# Mutating a minibinder against an autotransporter strand repeat

The target is an autotransporter-associated beta strand repeat-containing protein from Enterobacterales, or possibly one domain of it.

Target sequence: DNTFTGDTTISAGTLVVGNNTTGSVAGNIINNSTLVFNRSDALTYGGVISGSGSLNQAAIGVLTLTGDNTYAGGTTISAGTLQIGNGGTTGSVVGDIVNNSALSFNRSDALTYSGVISGSGSLNQAGNDVLTLTGDNTYAGGTTISAGTLQIGNGGTTGAIAGNIIN

Starting minibinder, 78 residues: ESNRFRFKIGDQEIIIDKDKLEILIPIPKGIKLILKRKSKDEIIIKYKGDEYILKRISKNKLELTKKGDDKTEEIEAE

This is the structural model for those sequences.
């Protein structure tokens, strides 16, 4: 059972959090390169991830992020589920998401996400308030609304879901 | 192929995958579309000032009702 206290800094290379069912980071992460979560079970991470680097959810489990994250290098969901928020009023990411599996938003307050969501995966609105998507989204999987409200666009010139294709 | 529901709200086509219950929505830029889960079997859709109720009646059948209009469209899976 490995627990890191204090902040973790990734200056180069790749930090992999998890060895399928173990491994975690307790503090915040300054990610200036590549951060990979590799837990096959559920993991809730509450720290704030900052820096210039990217994040990849890589294993079949559910990664839940409850920090208001600021890392600039984008998010990839390669497998499993990335859940933004856990029923509270925190949890966010900035920048674009390449979603090749499952993306879920679960906030109890309103959230606007302006990045572009692409990839082959699906999106679920699971929170009890309004999720507003303003990016010109191209993800190919479907959209599910388990709770609350999903708003596409704000009435301006952006906000789309490509939707569809084949299944 | 009977895996999809297909219908229109105003000028917007909506396609729902029957087995996964996923909404496949090709939404043009610059519009506002609101989808609110009302219950396990009911979604409220607001589009261009109108409100619609989409209700699942059975595995292969939905009903679409425009609020303020007593007419209900039945939608069978394709």
């Amino acid at each position: 059972d490995n627990t890191f206290t204090g902040d973790t800094t990734i200056s180069a290379g790749t930090l992999v959090v998890g060895n399928n069912t173990t491994g975690s980071v307790a503090g915040n992460i300054i990610n200036n390169s590549t951060l990979v979560f590799n837990r096959s079970d559920a993991l809730t991470y509450g720290g704030v991830i900052s820096g210039s680097g990217s994040l990849n959810q890589a294993a079949i489990g559910v990664l839940t992020l409850t920090g208001d994250n600021t890392y600039a290098g984008g998010t990839t969901i390669s497998a499993g589920t990335l859940q933004i928020g856990n029923g509270g009023t925190t949890g966010s990411v900035v920048g674009d998401i390449v979603n090749n599996s499952a993306l879920s938003f679960n906030r109890s307050d309103a959230l606007t996400y302006s990045g572009v969501i692409s990839g082959s995966g699906s999106l679920n609105q699971a929170g009890n308030d309004v999720l507003t998507l303003t990016g010109d989204n191209t993800y190919a999987g479907g959209t599910t609304i388990s709770a609350g409200t999903l708003q596409i666009g704000n009435g301006g010139t952006t906000g789309a879901i490509a939707g569809n294709i084949i299944n | 192929e009977s895996n999809r529901f297909r219908f229109k709200i105003g000028d917007q086509e909506i396609i729902i995958d029957k087995d996964k219950l996923e909404i496949l929505i090709p939404i043009p830029k610059g519009i506002k579309l609101i989808l609110k889960r009302k219950s396990k079997d009911e979604i409220i859709i607001k589009y261009k000032g109108d409100e619609y109720i989409l209700k699942r009646i059975s595995k292969n059948k939905l009903e679409l009702t425009k609020k303020g209009d007593d007419k209900t469209e039945e939608i069978e899976a394709e």

The site combines strands and glycine-rich loops. The binder's fourth strand pairs with the target's backbone at G148, L150 and I152, its third strand pairs with T143, and the loop between them reaches target I161 and D136.

All structures and binding effects here are computed predictions, and experiments might disagree. Each variant is built on the best design so far, called the reference.

## D17A/K32F

Binder D17, on the second strand, has no lasting target contact, while K32, in the loop, rests against target Q151. Mutating both likely gives a better binder, which becomes the reference.

F32 keeps that contact and spreads over target G153, N154 and G155. The wider coverage may help, though A17 could contribute without touching the target.

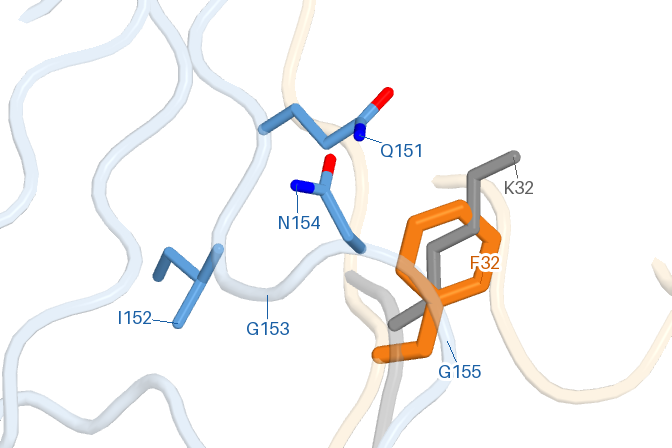
K32F beside target Q151 to G155, with the old side chain gray, the new one orange and the target blue. Each close-up shows one of several predicted models, with close polar atoms joined by dashes; only those that persist from model to model count as bonds in the text.

## K20R/F32Y

Binder K20, on the third strand, meets target T144, and F32 covers Q151 and the adjoining loop. The predicted consequence of K20R/F32Y is a loss of binding.

Y32 keeps the same partners, but R20 only grazes T144. Either that weakened contact or the cost of accommodating tyrosine's hydroxyl could be responsible.

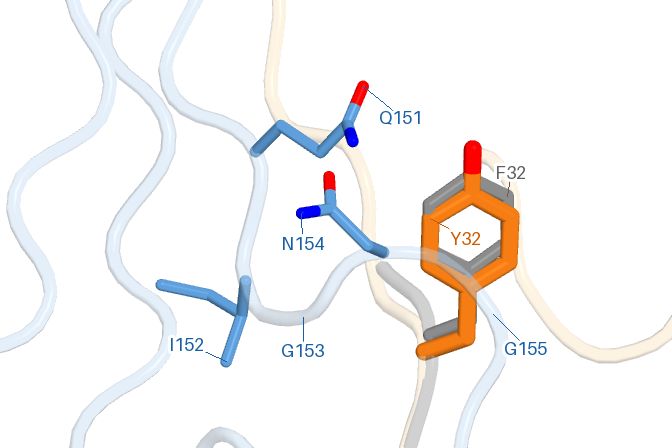
F32Y beside target Q151 to G155.

## I34V

Binder I34, on the fourth strand, leans on target Q151. If we introduce I34V, predicted binding holds steady, and the reference stays.

Valine still reaches Q151, suggesting that isoleucine's extra carbon adds little.

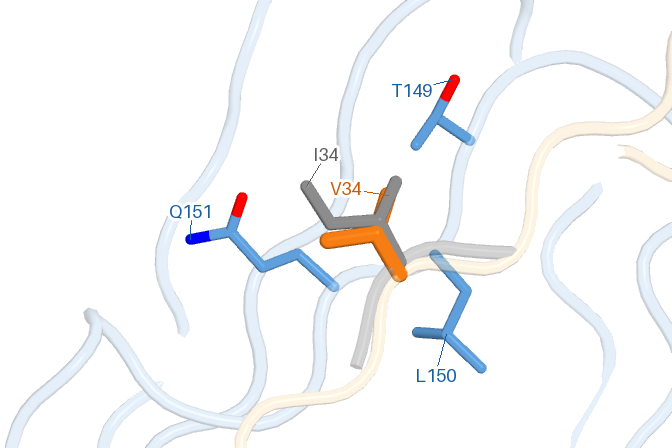
I34V with target T149, L150 and Q151.

## I25K/F32P

In the binder's loop, I25 touches target I165, while F32 lies over Q151 and G153 to G155. Modeled together, I25K/F32P appears to enhance binding, and both mutations carry forward.

K25 has no stable partner, and P32 touches only Q151. The binder shifts, its L21 pairing with the backbone of target T143. Proline may favor this arrangement by stiffening the loop, but neither mutation is tested alone.

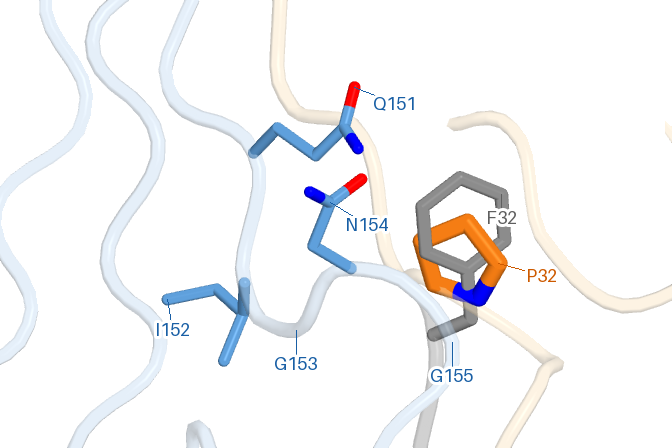
F32P next to target Q151 to G155.

## P26F

Binder P26, also in the loop, makes no consistent target contact. P26F is predicted to bind better and becomes the reference.

The binder moves again, with F26 touching target I152 and forming a backbone hydrogen bond with I161. Proline is rigid and lacks a backbone NH, so removing it here may let the loop settle against the target.

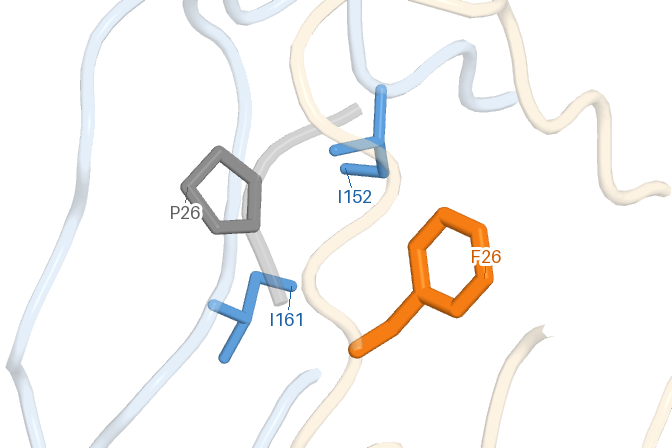
P26F near target I152 and I161, with the old binder overlaid on the new pose.

## L35F

Binder L35, on the fourth strand, pairs with the backbone of target L150. For L35F, the computed result is a large loss of binding.

F35 keeps that bond and touches target I145, so the local contacts don't explain the drop. The ring may be too bulky for this strand junction.

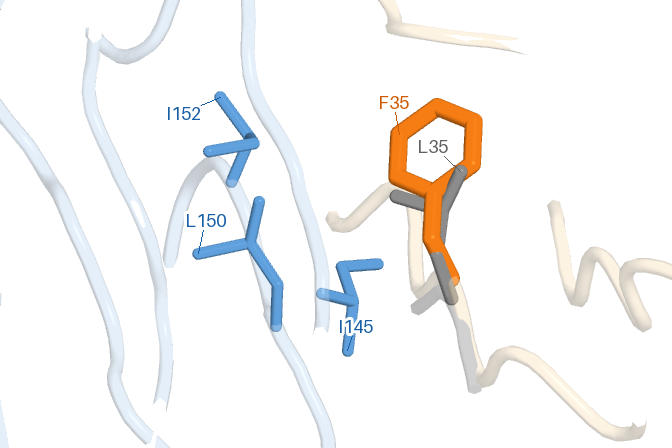
L35F among target I145, L150 and I152.

## E22Y

Binder E22, on the third strand, lies along target G142, T143 and T144. With E22Y we see tighter predicted binding, and the mutation is kept.

Y22 hydrogen-bonds to the backbone of target G141 and contacts G141, G142 and I166. The binder repositions, bringing its R4 and I15 against I166 too. Glycines leave the backbone exposed, which plausibly suits a flat ring with a polar tip.

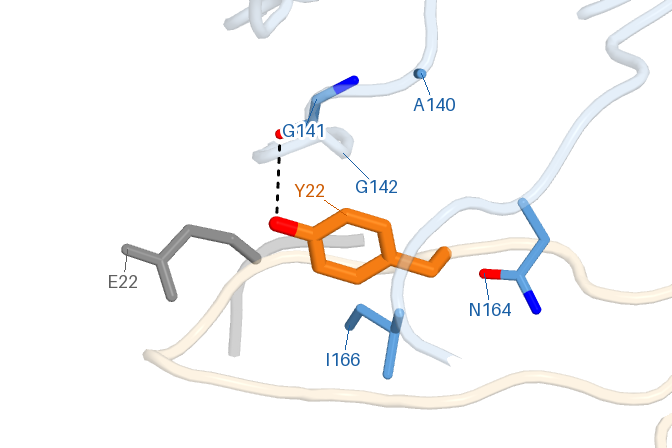
E22Y near target G141, G142 and I166, with the old binder overlaid on the new pose.

## R4W/L35I

Binder R4, on the first strand, touches target I166, while L35 now meets I145 as well as L150. In the model, R4W/L35I appears to impair binding.

W4 adds target N167 and I35 keeps leucine's partners, but binder I27 loses its backbone bond to target I161. Tryptophan's bulk or isoleucine's branching may unsettle the fit.

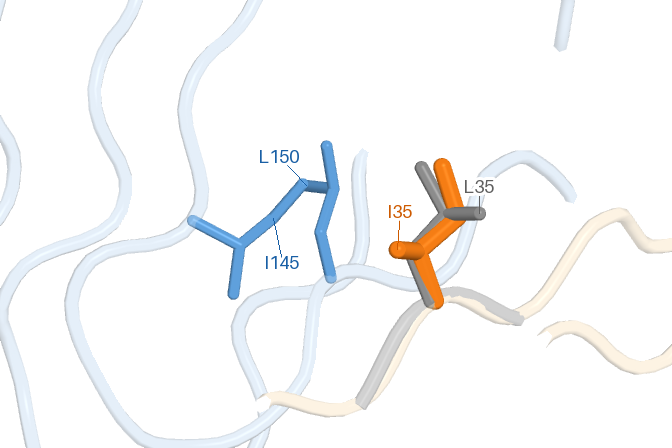
L35I with target I145 and L150.

## L21T/I34S

Binder L21 pairs with the backbone of target T143, and I34 rests on Q151. L21T/I34S is predicted to be a far poorer binder than the reference.

The variant cannot be placed reliably, so its contacts are unknown. Small polar side chains may remove hydrophobic support from the pairing strands.

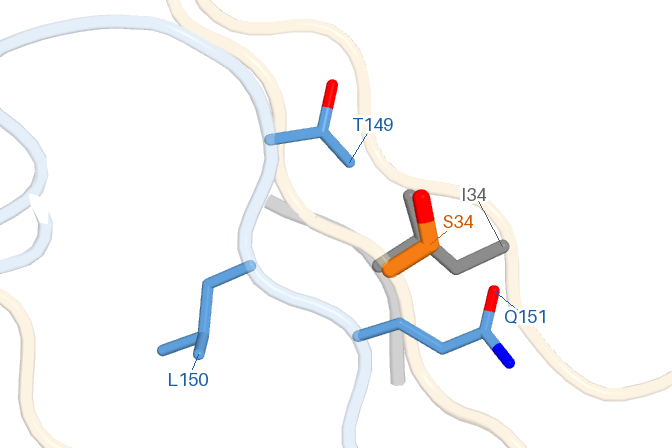
I34S with target T149, L150 and Q151.

## P32K

Binder P32 now sits against target G153 and N154. Restoring the original lysine makes no clear difference to predicted binding, so proline stays.

K32 reaches target Q151, N154 and G155, while other loop contacts drop away. Proline therefore seems dispensable in this reference.

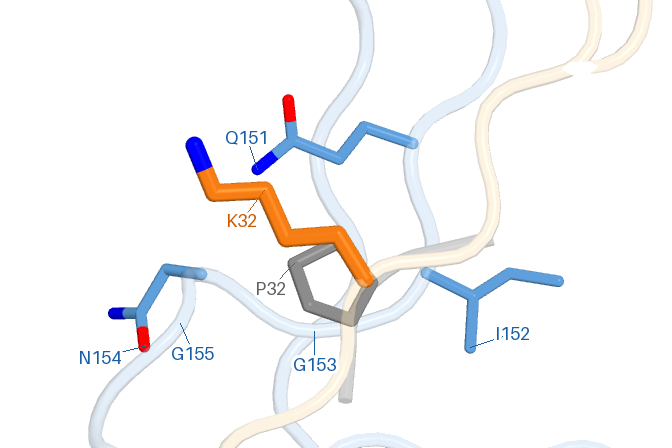
P32K beside target Q151 to G155.

## I23S

Binder I23, on the third strand, only brushes target I161 and N164. If we introduce I23S, predicted binding becomes much looser.

S23 gains a backbone bond with target G163, but binder F26 loses target A162, and I27 loses its bond to I161. Isoleucine may matter mainly as a hydrophobic support for the neighboring loop.

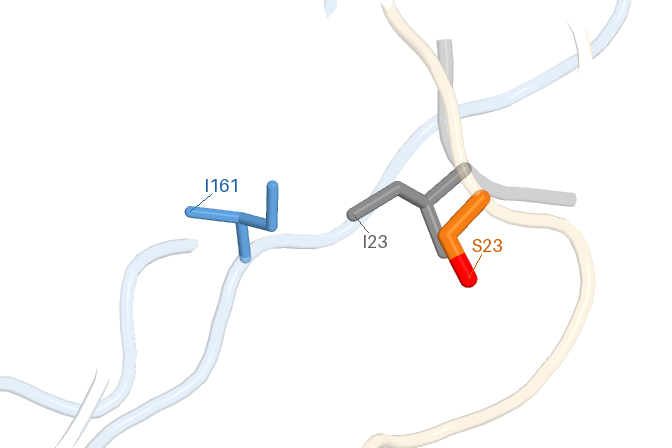
I23S near target I161.

## R6K/R37A

Binder R6, on the first strand, has no regular target partner. R37, on the fourth, hydrogen-bonds to the target backbone at I145 and G148 and lies against S146 and A147. The modeled R6K/R37A variant appears to impair binding severely.

A37 keeps the G148 bond but loses the I145 bond and the S146 contact, and the binder shifts. Since K6 also lacks a partner, R37A is the likelier cause, though it is not isolated.

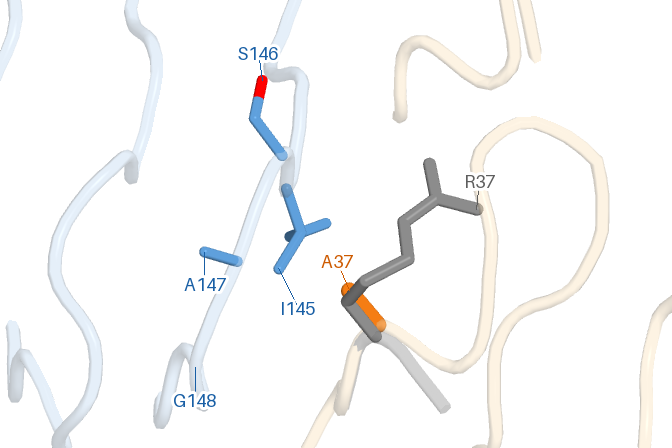
R37A beside target I145 to G148.

## F26K

Binder F26 now contacts target I161 and A162. F26K is predicted to be on par with the reference, which is retained.

K26 touches target A160 instead. This tolerance suggests that the earlier gain owed more to removing proline than to adding a ring.

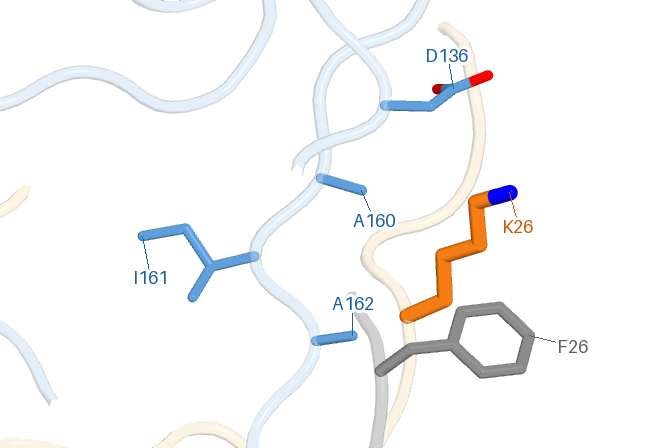
F26K with target D136, A160, I161 and A162.

## I27L/R37I

Binder I27, in the loop, both touches and hydrogen-bonds to target I161, while R37 engages I145 to G148. The predicted consequence of I27L/R37I is a large loss of binding.

No trustworthy placement emerges to show why. Isoleucine cannot make arginine's side-chain hydrogen bonds, but leucine's different shape at position 27 may also matter.

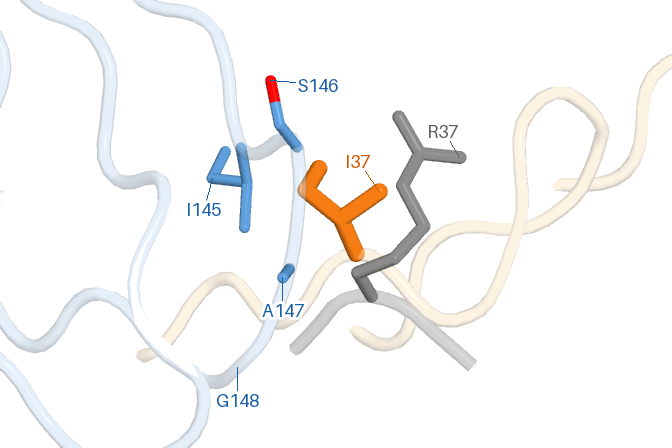
R37I near target I145 to G148, with the variant overlaid on the reference pose.

## I23A/I27A

Binder I23 skims target I161 and N164, and I27 sits against I161. Trimming both to alanine gives much looser predicted binding.

A23 touches I161 and bonds to the backbone of target G163, while A27 bonds to G159 instead of I161. As with I23S, new backbone bonds apparently cannot make up for lost hydrophobic bulk.

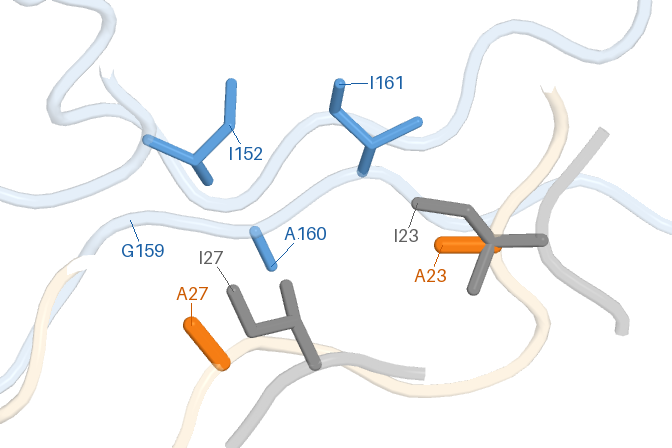
I23A/I27A with target I152, G159, A160 and I161.

## The final design

The best design carries D17A/E22Y/I25K/P26F/K32P. It is predicted to bind far better than the start, with a confidently modeled interface.

Final sequence: ESNRFRFKIGDQEIIIAKDKLYILKFIPKGIPLILKRKSKDEIIIKYKGDEYILKRISKNKLELTKKGDDKTEEIEAE

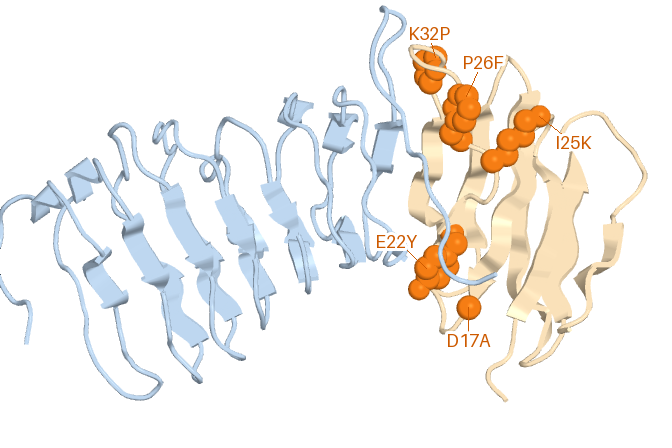
The final complex, with the target pale blue, the binder pale orange and the side chains that differ from the start as orange spheres.

## What this target wants

The predictions favor backbone pairing: binder L33, L35 and R37 with target I152, L150 and G148, binder L21 with T143, and binder I27 with I161. Around that frame, they favor tyrosine at binder position 22 against the target's glycines, leucine at 35 and hydrophobic bulk at 23. Arginine at 37 and isoleucine at 27 also look worth keeping, though that evidence comes from paired mutations.

Binder position 26 accepts phenylalanine or lysine, 32 proline or lysine, and 34 isoleucine or valine. The models argue against proline at 26, phenylalanine at 35, small residues at 23, and making 21 and 34 small and polar together.